User: The target is a bacterial transcriptional activator domain-containing protein from Actinomycetota.

Target sequence: MYSRPPEHGPESAYELFARGTRLLREGHQHQAALLLSRAKLLEPEKASIREALGRALFMSGRVGPARREFAKAVQLDPANDYAHFALALACERTGERGRALGHLRLAVAMRPGVDDYEAALARLAG

Starting nanobody, numbered sequentially along its chain: EVQLVESGGGVVQPGGSLRLSCVASRIDLSSGYVAWYRQTPGNQRDWLATIMDNGTKIYADSVKGRFTVSRDNAKNTVYLQMNSLRPEDTALYYCRDVNTSYWGQGTLVTVSS

Folding the sequences together gives this model.
């Protein structure tokens, strides 16, 4: 099958993001990373796209690239508690324990009482 | 016993300024992350700002540019400078050392004409 022409022209960054995040929820992280990478090319300074791409890369086992995307997401939106949490997990996996602790503390500060954040901080600080 | 005590609240007109203080006993604020929150009746506490152990400061979008967090290690005190105050800033203000679960009684800020 030759790729069918798009029904309405090339997909926007939003459409690619929406499809990519749906694929991610369905467990298709490699395919999600492809779509989210295309979304990033169209809107490279969109924090939500960087975070979603980071998640797809992280779930695909590509932790170094995921850490870089999460770091950019945090730079673009420093008050995003989840992005700090995700960056911390990636930092832990790449051996950057000090960075991981700092970002976990920020996630916990920004949203007290989130079980996953508290548990990760307790595990890594202990 | 560990205590965090907020002070400096009061009544101020819109556009005015207040400086809040957070003084700790039995815990050293200089090596930790200290955060400020506010709470309106019937709502959960909203995060406003954090000062990190290295002095880096991060702010919620709702207060960025108007509020400044700072720390005086000699006095074991963290401050929240609030400028250009608005009626929606009216709330009970709390500080917290991130490694503790303690919430003090807070200090009330009222912004009204």
């Amino acid at each position: 099958m030759y790729s069918r022409p798009p029904e309405h022209g090339p997909e926007s960054a939003y459409e690619l993001f929406a499809r990519g995040t749906r694929l991610l929820r369905e467990g298709h992280q490699h395919q999600a990373a492809l779509l989210l990478s295309r979304a990033k090319l169209l809107e490279p300074e969109k924090a939500s796209i960087r975070e979603a791409l980071g998640r797809a890369l992280f779930m695909s086992g590509r932790v170094g690239p995921a850490r870089r995307e999460f770091a950019k997401a945090v730079q673009l939106d420093p008050a995003n508690d989840y992005a700090h949490f995700a960056l911390a997990l990636a930092c832990e996996r790449t051996g950057e324990r000090g960075r991981a602790l700092g970002h976990l503390r920020l996630a916990v500060a920004m949203r007290p009482g989130v079980d996953d954040y508290e548990a990760a901080l307790a595990r890594l600080a202990g | 016993e560990v205590q965090l005590v907020e002070s400096g609240g009061g009544v101020v007109q819109p556009g005015g300024s207040l400086r809040l203080s957070c003084v700790a006993s039995r815990i050293d604020l200089s090596s930790g992350y200290v955060a400020w929150y506010r709470q309106t009746p019937g709502n959960q506490r909203d995060w406003l700002a954090t000062i990190m152990d290295n002095g880096t400061k991060i702010y919620a979008d709702s207060v960025k540019g108007r509020f400044t967090v700072s720390r005086d290690n000699a006095k074991n005190t963290v401050y929240l400078q609030m400028n250009s105050l608005r009626p929606e800033d009216t709330a009970l203000y709390y500080c917290r050392d991130v490694n503790t679960s303690y919430w003090g009684q807070g200090t009330l800020v009222t912004v009204s004409s």

Model: The structures and outcomes I describe come from a structural model, so they are plausible predictions that no measurement has confirmed.

User: What's the verdict on Asn99→Tyr in the nanobody?

Model: Unfavourable, with far weaker predicted binding. Asn99, in CDR3, only grazes the target's Arg105. With tyrosine there, the model cannot place the nanobody reliably, so the ring may be too bulky for this edge of the interface. The starting design remains the baseline.

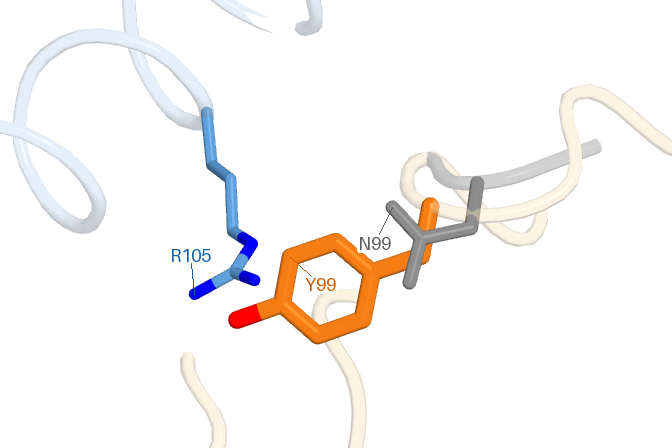
Asn99→Tyr overlaid on the baseline pose near target Arg105, with the old side chain gray, the new one orange and target residues blue. Dashes in these pictures mark polar contacts in a single prediction; only those that persist from model to model count as bonds in the text.

User: What is the expected binding outcome of Ile58→Asp?

Model: Probably greatly diminished binding. Ile58, in CDR2, rests against the target's Pro78 and Leu106, and the aspartate design has no dependable binding position. A charge is probably costly to bury against these nonpolar side chains, so isoleucine stays.

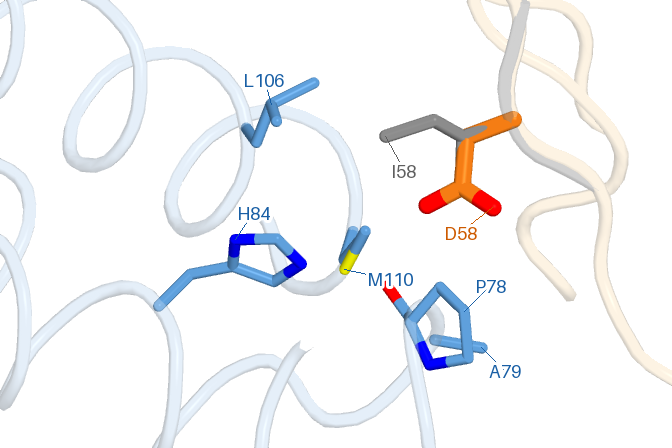
Ile58→Asp overlaid on the baseline pose, with target Pro78, Ala79, His84, Leu106 and Met110.

User: Is the Tyr33→Arg design worse at binding the target than the baseline?

Model: Yes, it is predicted to be far worse. Tyr33, in CDR1, lies across Gly102, Arg105 and Leu106 on a target helix. Arginine yields no convincing complex. It removes a flat ring that suits the exposed surface at the glycine, and its charge may repel Arg105.

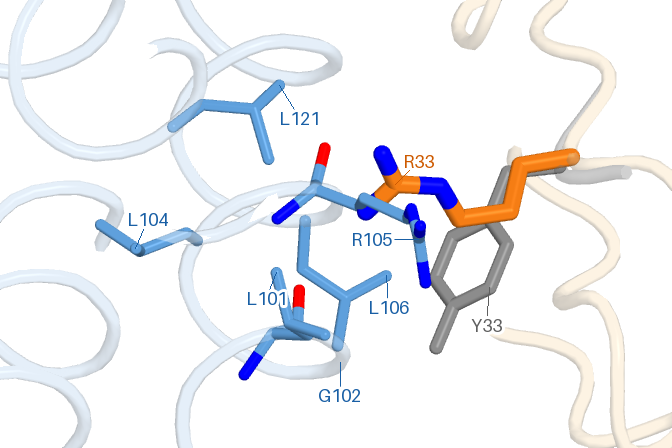
Tyr33→Arg overlaid on the baseline pose, with target residues including Gly102, Arg105 and Leu106.

User: Which better describes the Val98→Tyr design: a stronger binder than the baseline, or a weaker one?

Model: A much weaker one, by prediction. Val98, in CDR3, fits against the target's Arg105, Val108 and Ala109. Tyrosine contacts Arg105 and Leu106 and makes a backbone hydrogen bond to Arg105, but the nanobody sits differently. The ring may not fit the space that valine fills.

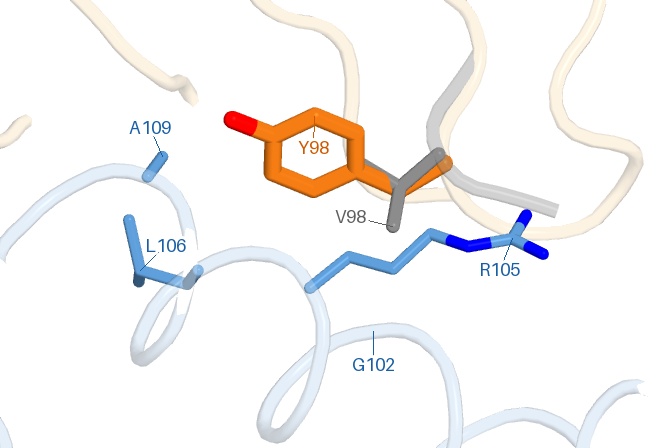
Val98→Tyr with the baseline overlaid on this design's pose, showing target Gly102, Arg105, Leu106 and Ala109.

User: What's the verdict on Arg96→Trp?

Model: Unfavourable, with much weaker modelled binding. Arg96, in CDR3, lightly brushes the target's Val108, Pro112 and Glu118. Tryptophan leaves the nanobody's placement uncertain. Such light contacts don't explain so large a loss, though a rigid ring may be harder to accommodate than a flexible chain.

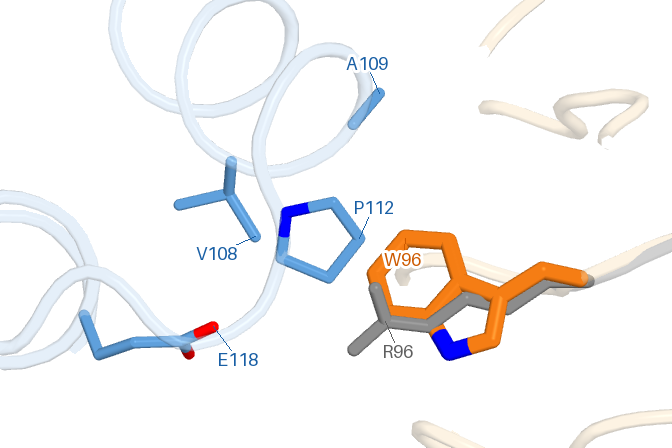
Arg96→Trp overlaid on the baseline pose, with target Val108, Ala109, Pro112 and Glu118.

User: What is the expected outcome of combining Tyr33→Gln, Thr50→Phe and Tyr59→Trp?

Model: Probably sharply diminished binding. In CDR2, Thr50 leans on the target's Leu106, while Tyr59 just reaches its Ala79. This design enlarges both, removes the ring at position 33 and gives no reliable complex. Crowding or lost packing could be responsible, but the mutations can't be separated.

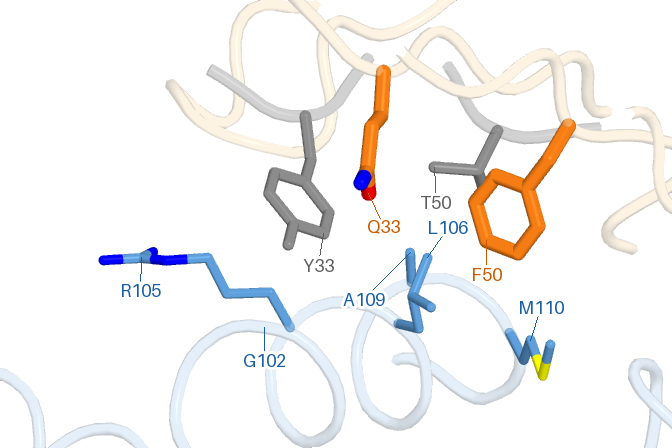
Thr50→Phe and Tyr33→Gln, with target Gly102, Arg105, Leu106, Ala109 and Met110.

User: Does the Asn99→Phe design bind worse than the baseline?

Model: Yes, it is computed to be far worse. Asparagine's slight contact with the target's Arg105 gives way to an unresolved binding position. Phenylalanine fares like tyrosine here, which suggests that the trouble lies in the ring they share and not in tyrosine's hydroxyl.

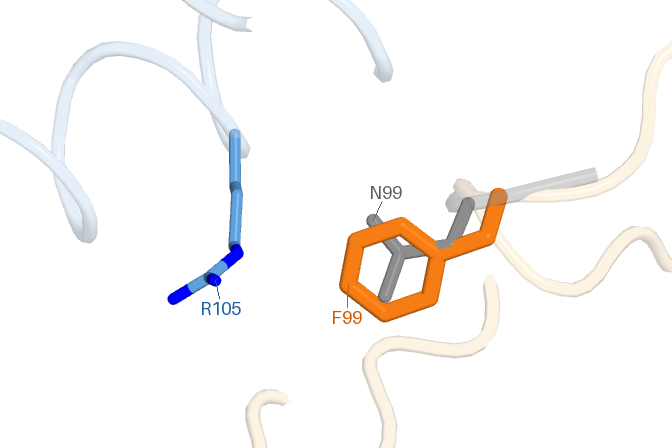
Asn99→Phe overlaid on the baseline pose, with target Arg105.

User: Is the Asn99→Trp design a stronger binder than the baseline, or a weaker one?

Model: A far weaker one in the model. Where asparagine skims the target's Arg105, tryptophan meets its Arg55, Phe58, Met59, Phe70, Ala86 and Leu89, with the nanobody docked differently. Extensive contact elsewhere need not mean improvement, and here it may signal that the original arrangement cannot hold the ring.

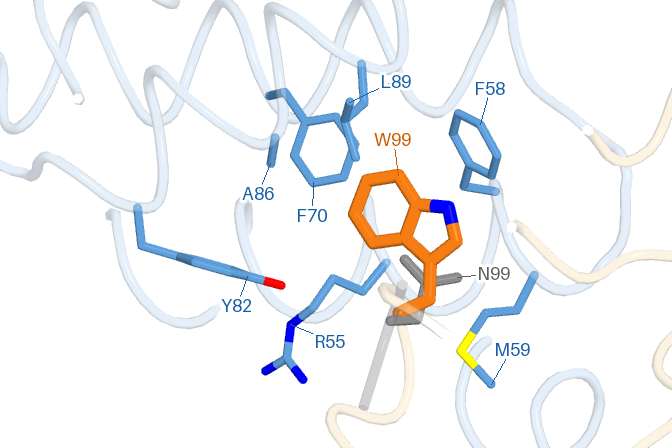
Asn99→Trp with the baseline overlaid on this design's pose, showing target residues including Phe58, Met59 and Phe70.

User: What's the verdict on Tyr33→His?

Model: Unfavourable, with a large drop in predicted binding. Tyrosine covers the target's Gly102, Arg105 and Leu106, whereas histidine gives no trustworthy arrangement. A smaller, more polar ring seems unable to do the same job. The baseline is still the starting design.

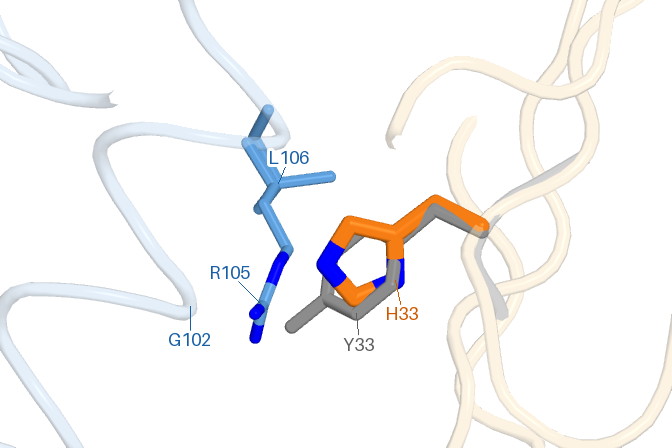
Tyr33→His overlaid on the baseline pose, with target Gly102, Arg105 and Leu106.

User: What is the expected binding outcome of Met52→Gln?

Model: Probably improved binding. At this CDR2 position, both side chains lie against the target's Leu106, so that contact doesn't explain the gain. Glutamine has a similar reach, and its polar tip may suit a partly exposed spot. This design becomes the baseline.

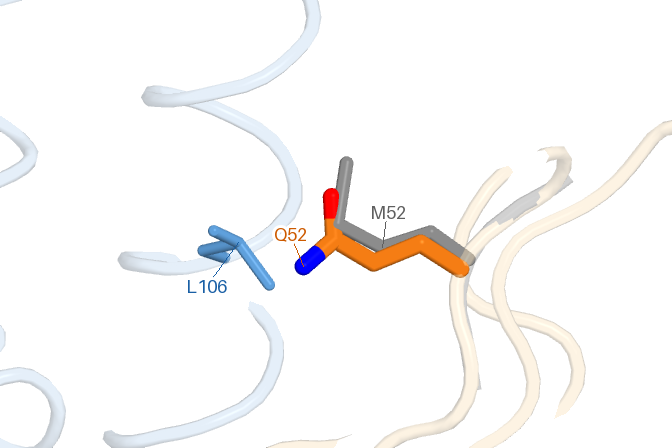
Met52→Gln, with target Leu106.

User: Is a design with Tyr33→Val, Arg96→Lys and Asn99→Glu worse at binding than this baseline?

Model: Yes, it is predicted to be much worse. Val33 still touches the target's Arg105 but loses Gly102 and Leu106. Lys96 lacks the hydrogen bond that the baseline's Arg96 makes to the target's Val108 backbone. Glu99 stays against Arg105, exchanging asparagine's hydrogen bond for a salt bridge, while the nanobody's Val98 loses contact with that arginine. The new charge pair apparently cannot offset these losses.

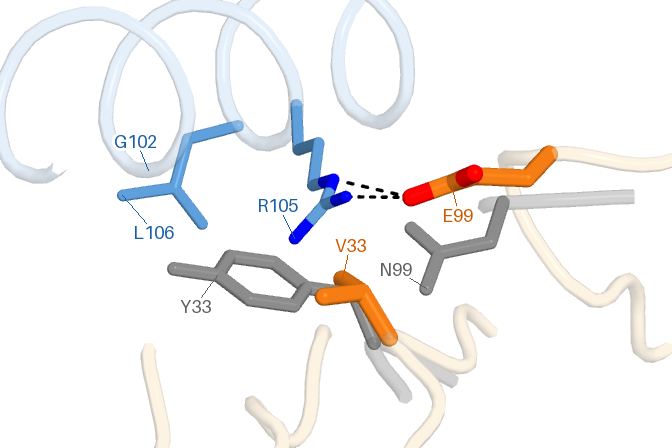
Tyr33→Val and Asn99→Glu, with target Gly102, Arg105 and Leu106.

User: Do Gly32→His, Tyr33→Phe and Ile58→Val make a stronger binder than the baseline, or a weaker one?

Model: A much weaker one, as modelled. Position 32, in CDR1, has no lasting contact either way. Phe33 keeps the target's Gly102 but trades Arg105 and Leu106 for His103. Val58 keeps the target's Pro78 and Met110 but loses Leu106.

The whole nanobody shifts. Its Trp47 leaves the target's Ala79 and gains Leu106, its Asp53 forms a salt bridge with target Arg99, and its Thr56 meets Pro78. Framework Tyr37 loses both its hydrogen bond to the target's Ala109 backbone and its contact with Pro112. Those anchors may matter more than the gains, though no single mutation can be blamed.

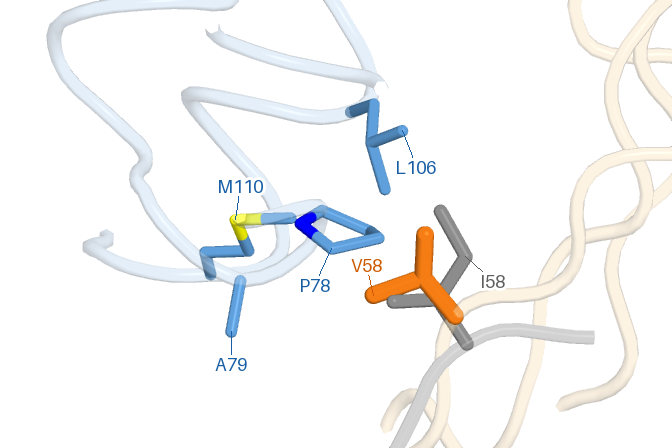
Ile58→Val, with target Pro78, Ala79, Leu106 and Met110.

User: What's the verdict on Asp28→Asn, Gly32→Asn and Ile58→Val?

Model: Favourable: predicted binding improves. CDR1 positions 28 and 32 make no persistent target contact before or after. The shorter Val58 keeps the target's Pro78 but gives up Leu106 and Met110. The nanobody's Val98 also loses target Val108, and its Asn99 loses the hydrogen bond to Arg105. The contacts don't explain the gain, and no one mutation can take the credit. All three join Gln52 in the new baseline.

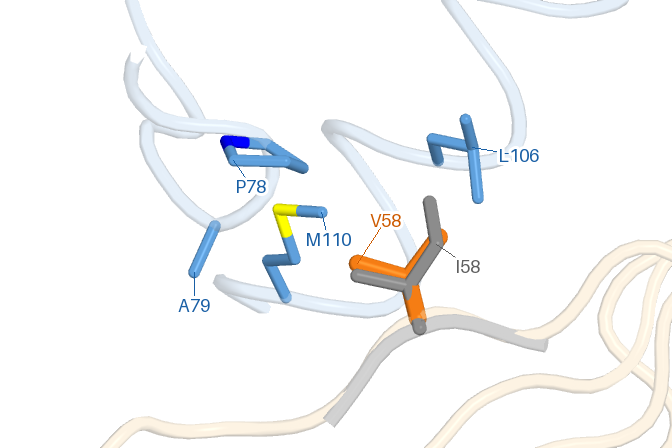
Ile58→Val, shown with the target's Pro78, Ala79, Leu106 and Met110.

User: What is the expected outcome of Tyr33→Lys, Thr50→Glu and Val98→Ile?

Model: Probably much diminished binding. In the baseline, these nanobody positions together cover the target's Gly102, Arg105, Leu106 and Ala109. The mutated design finds no clear placement. Charges beside Leu106 or extra bulk against Ala109 could each spoil the fit.

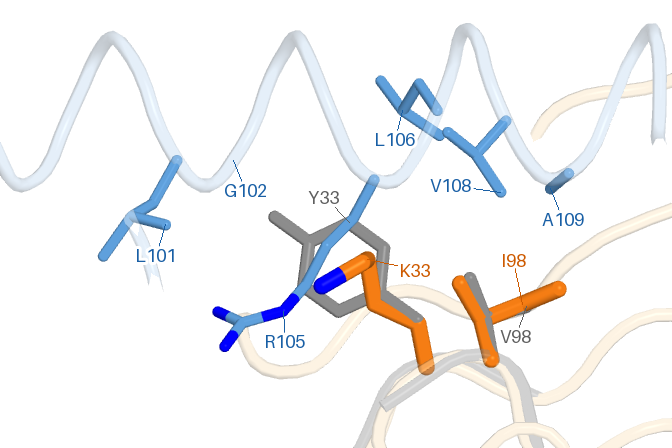
Tyr33→Lys and Val98→Ile overlaid on the baseline pose, with target residues including Arg105, Leu106 and Ala109.

User: Is the design with Tyr33→Asp, Gln52→Met and Asn99→Asp worse than the baseline?

Model: Yes, its computed binding is far worse. Tyr33 and Asn99 both touch the target's Arg105, so aspartates might seem good partners, yet no credible complex emerges. Charge probably cannot replace the ring's packing. The design also undoes the earlier favourable change beside the target's Leu106.

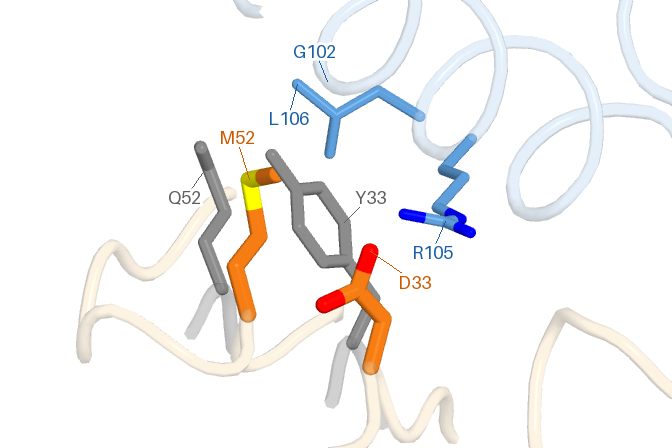
Tyr33→Asp and Gln52→Met, with target Gly102, Arg105 and Leu106.

User: Which describes Tyr33→Gln with Ala35→Asp and Gln52→Asn: a stronger binder than the baseline, or a weaker one?

Model: A far weaker one is expected. Ala35, in CDR1, sits just within reach of the target's Ala109, while Tyr33 and Gln52 both meet its Leu106. The new design has no well-defined binding position. It may bury a charge at position 35 while covering less of the leucine.

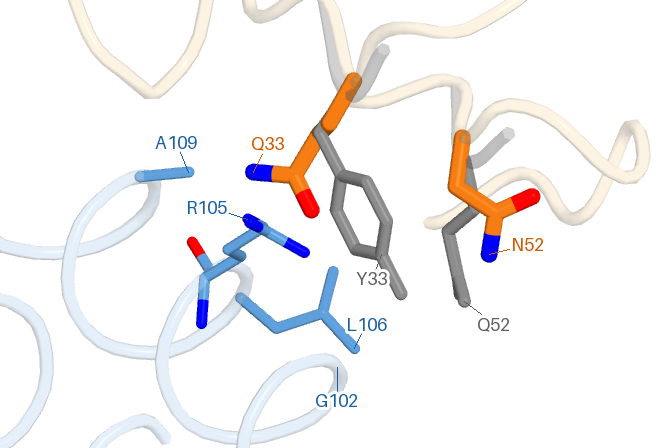
Tyr33→Gln and Gln52→Asn overlaid on the baseline pose, with target Gly102, Arg105, Leu106 and Ala109.

User: What's the verdict on Tyr33→Arg, Gln52→Gly and Arg96→His?

Model: Unfavourable, with far weaker predicted binding and no settled complex. Glycine has no side chain to lay on the target's Leu106, and histidine may fall short of the target's Val108 backbone, where Arg96 makes a hydrogen bond. Tyr33→Arg is damaging alone in the starting design, so it could be enough here.

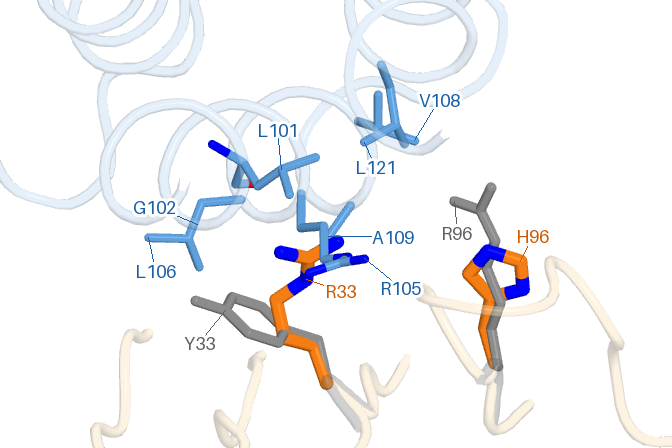
Tyr33→Arg and Arg96→His overlaid on the baseline pose, with target residues including Arg105, Leu106 and Val108.

User: What binding outcome is expected from Ala35→Tyr, Gln52→Asn and Tyr59→Trp?

Model: Probably a steep decline. Ala35 and Tyr59 only brush the target's Ala109 and Ala79, respectively, and Gln52 rests on its Leu106. Even with Tyr33 intact, the model cannot dock this design with confidence. The larger rings may hold the surfaces apart, though shortening position 52 could contribute.

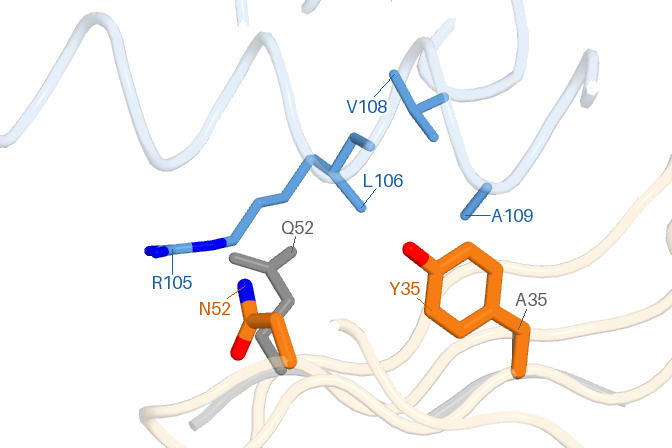
Ala35→Tyr and Gln52→Asn overlaid on the baseline pose, with target Arg105, Leu106, Val108 and Ala109.

User: Is the Thr56→Asp design worse at binding the target than the baseline?

Model: No, it is predicted to be about equivalent. Neither side chain at this CDR2 position stays in touch with the target, which may be why the charge is tolerated. The nanobody's Val58 regains contact with target Met110 to no clear benefit, and the baseline keeps Thr56.

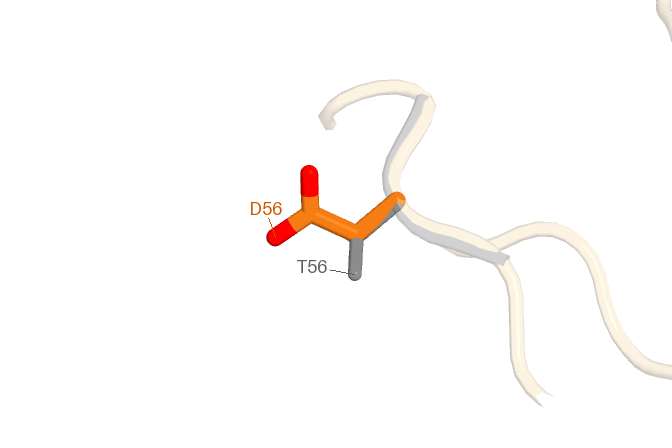
Thr56→Asp, with no target residue close enough to draw.

User: Which design is best overall?

Model: The one carrying Asp28→Asn, Gly32→Asn, Met52→Gln and Ile58→Val. It is predicted to bind far better than the starting nanobody, and its interface is modelled with confidence.

Final sequence: EVQLVESGGGVVQPGGSLRLSCVASRINLSSNYVAWYRQTPGNQRDWLATIQDNGTKVYADSVKGRFTVSRDNAKNTVYLQMNSLRPEDTALYYCRDVNTSYWGQGTLVTVSS

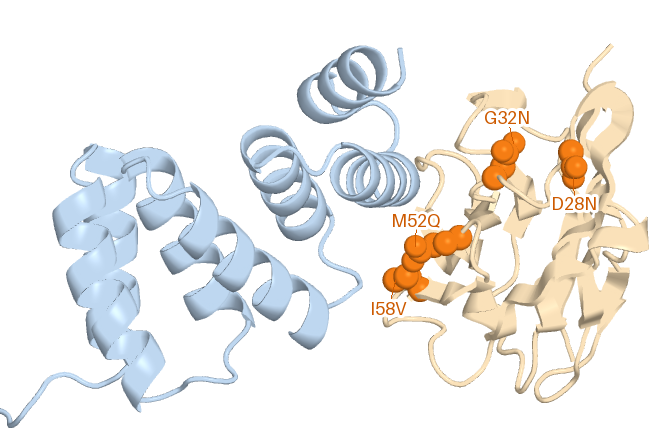
The final complex, with the target pale blue, the nanobody pale orange and side chains that differ from the start as orange spheres.

User: What does this target want from a binder?

Model: The predictions favour a close fit along the target's helical face from Gly102 to Met110. On the nanobody, that means tyrosine at 33 across Gly102, Arg105 and Leu106, and a compact valine at 98 against Arg105 and Ala109. Thr50 and Gln52 cover Leu106, with glutamine preferred to methionine. The long Arg96 reaches the Val108 backbone with a hydrogen bond, and the small, polar Asn99 lies beside Arg105.

The nanobody's framework also carries the modelled interface. Tyr37 hydrogen-bonds to the target's Ala109 backbone and joins Trp103 against target Pro112, while Trp47 covers the target's Ala79, Ala109 and Met110. These aromatics look worth keeping, although no mutation tests them. In CDR2, a nonpolar side chain at 58 suits the target's Pro78. Asparagines at 28 and 32 belong to the favoured design, but their role is unclear.

The predictions argue against aromatic rings at nanobody positions 96, 98 and 99, against aspartate at 58, and against replacing Tyr33. They favour modest changes around a preserved core over new contacts that come at its expense.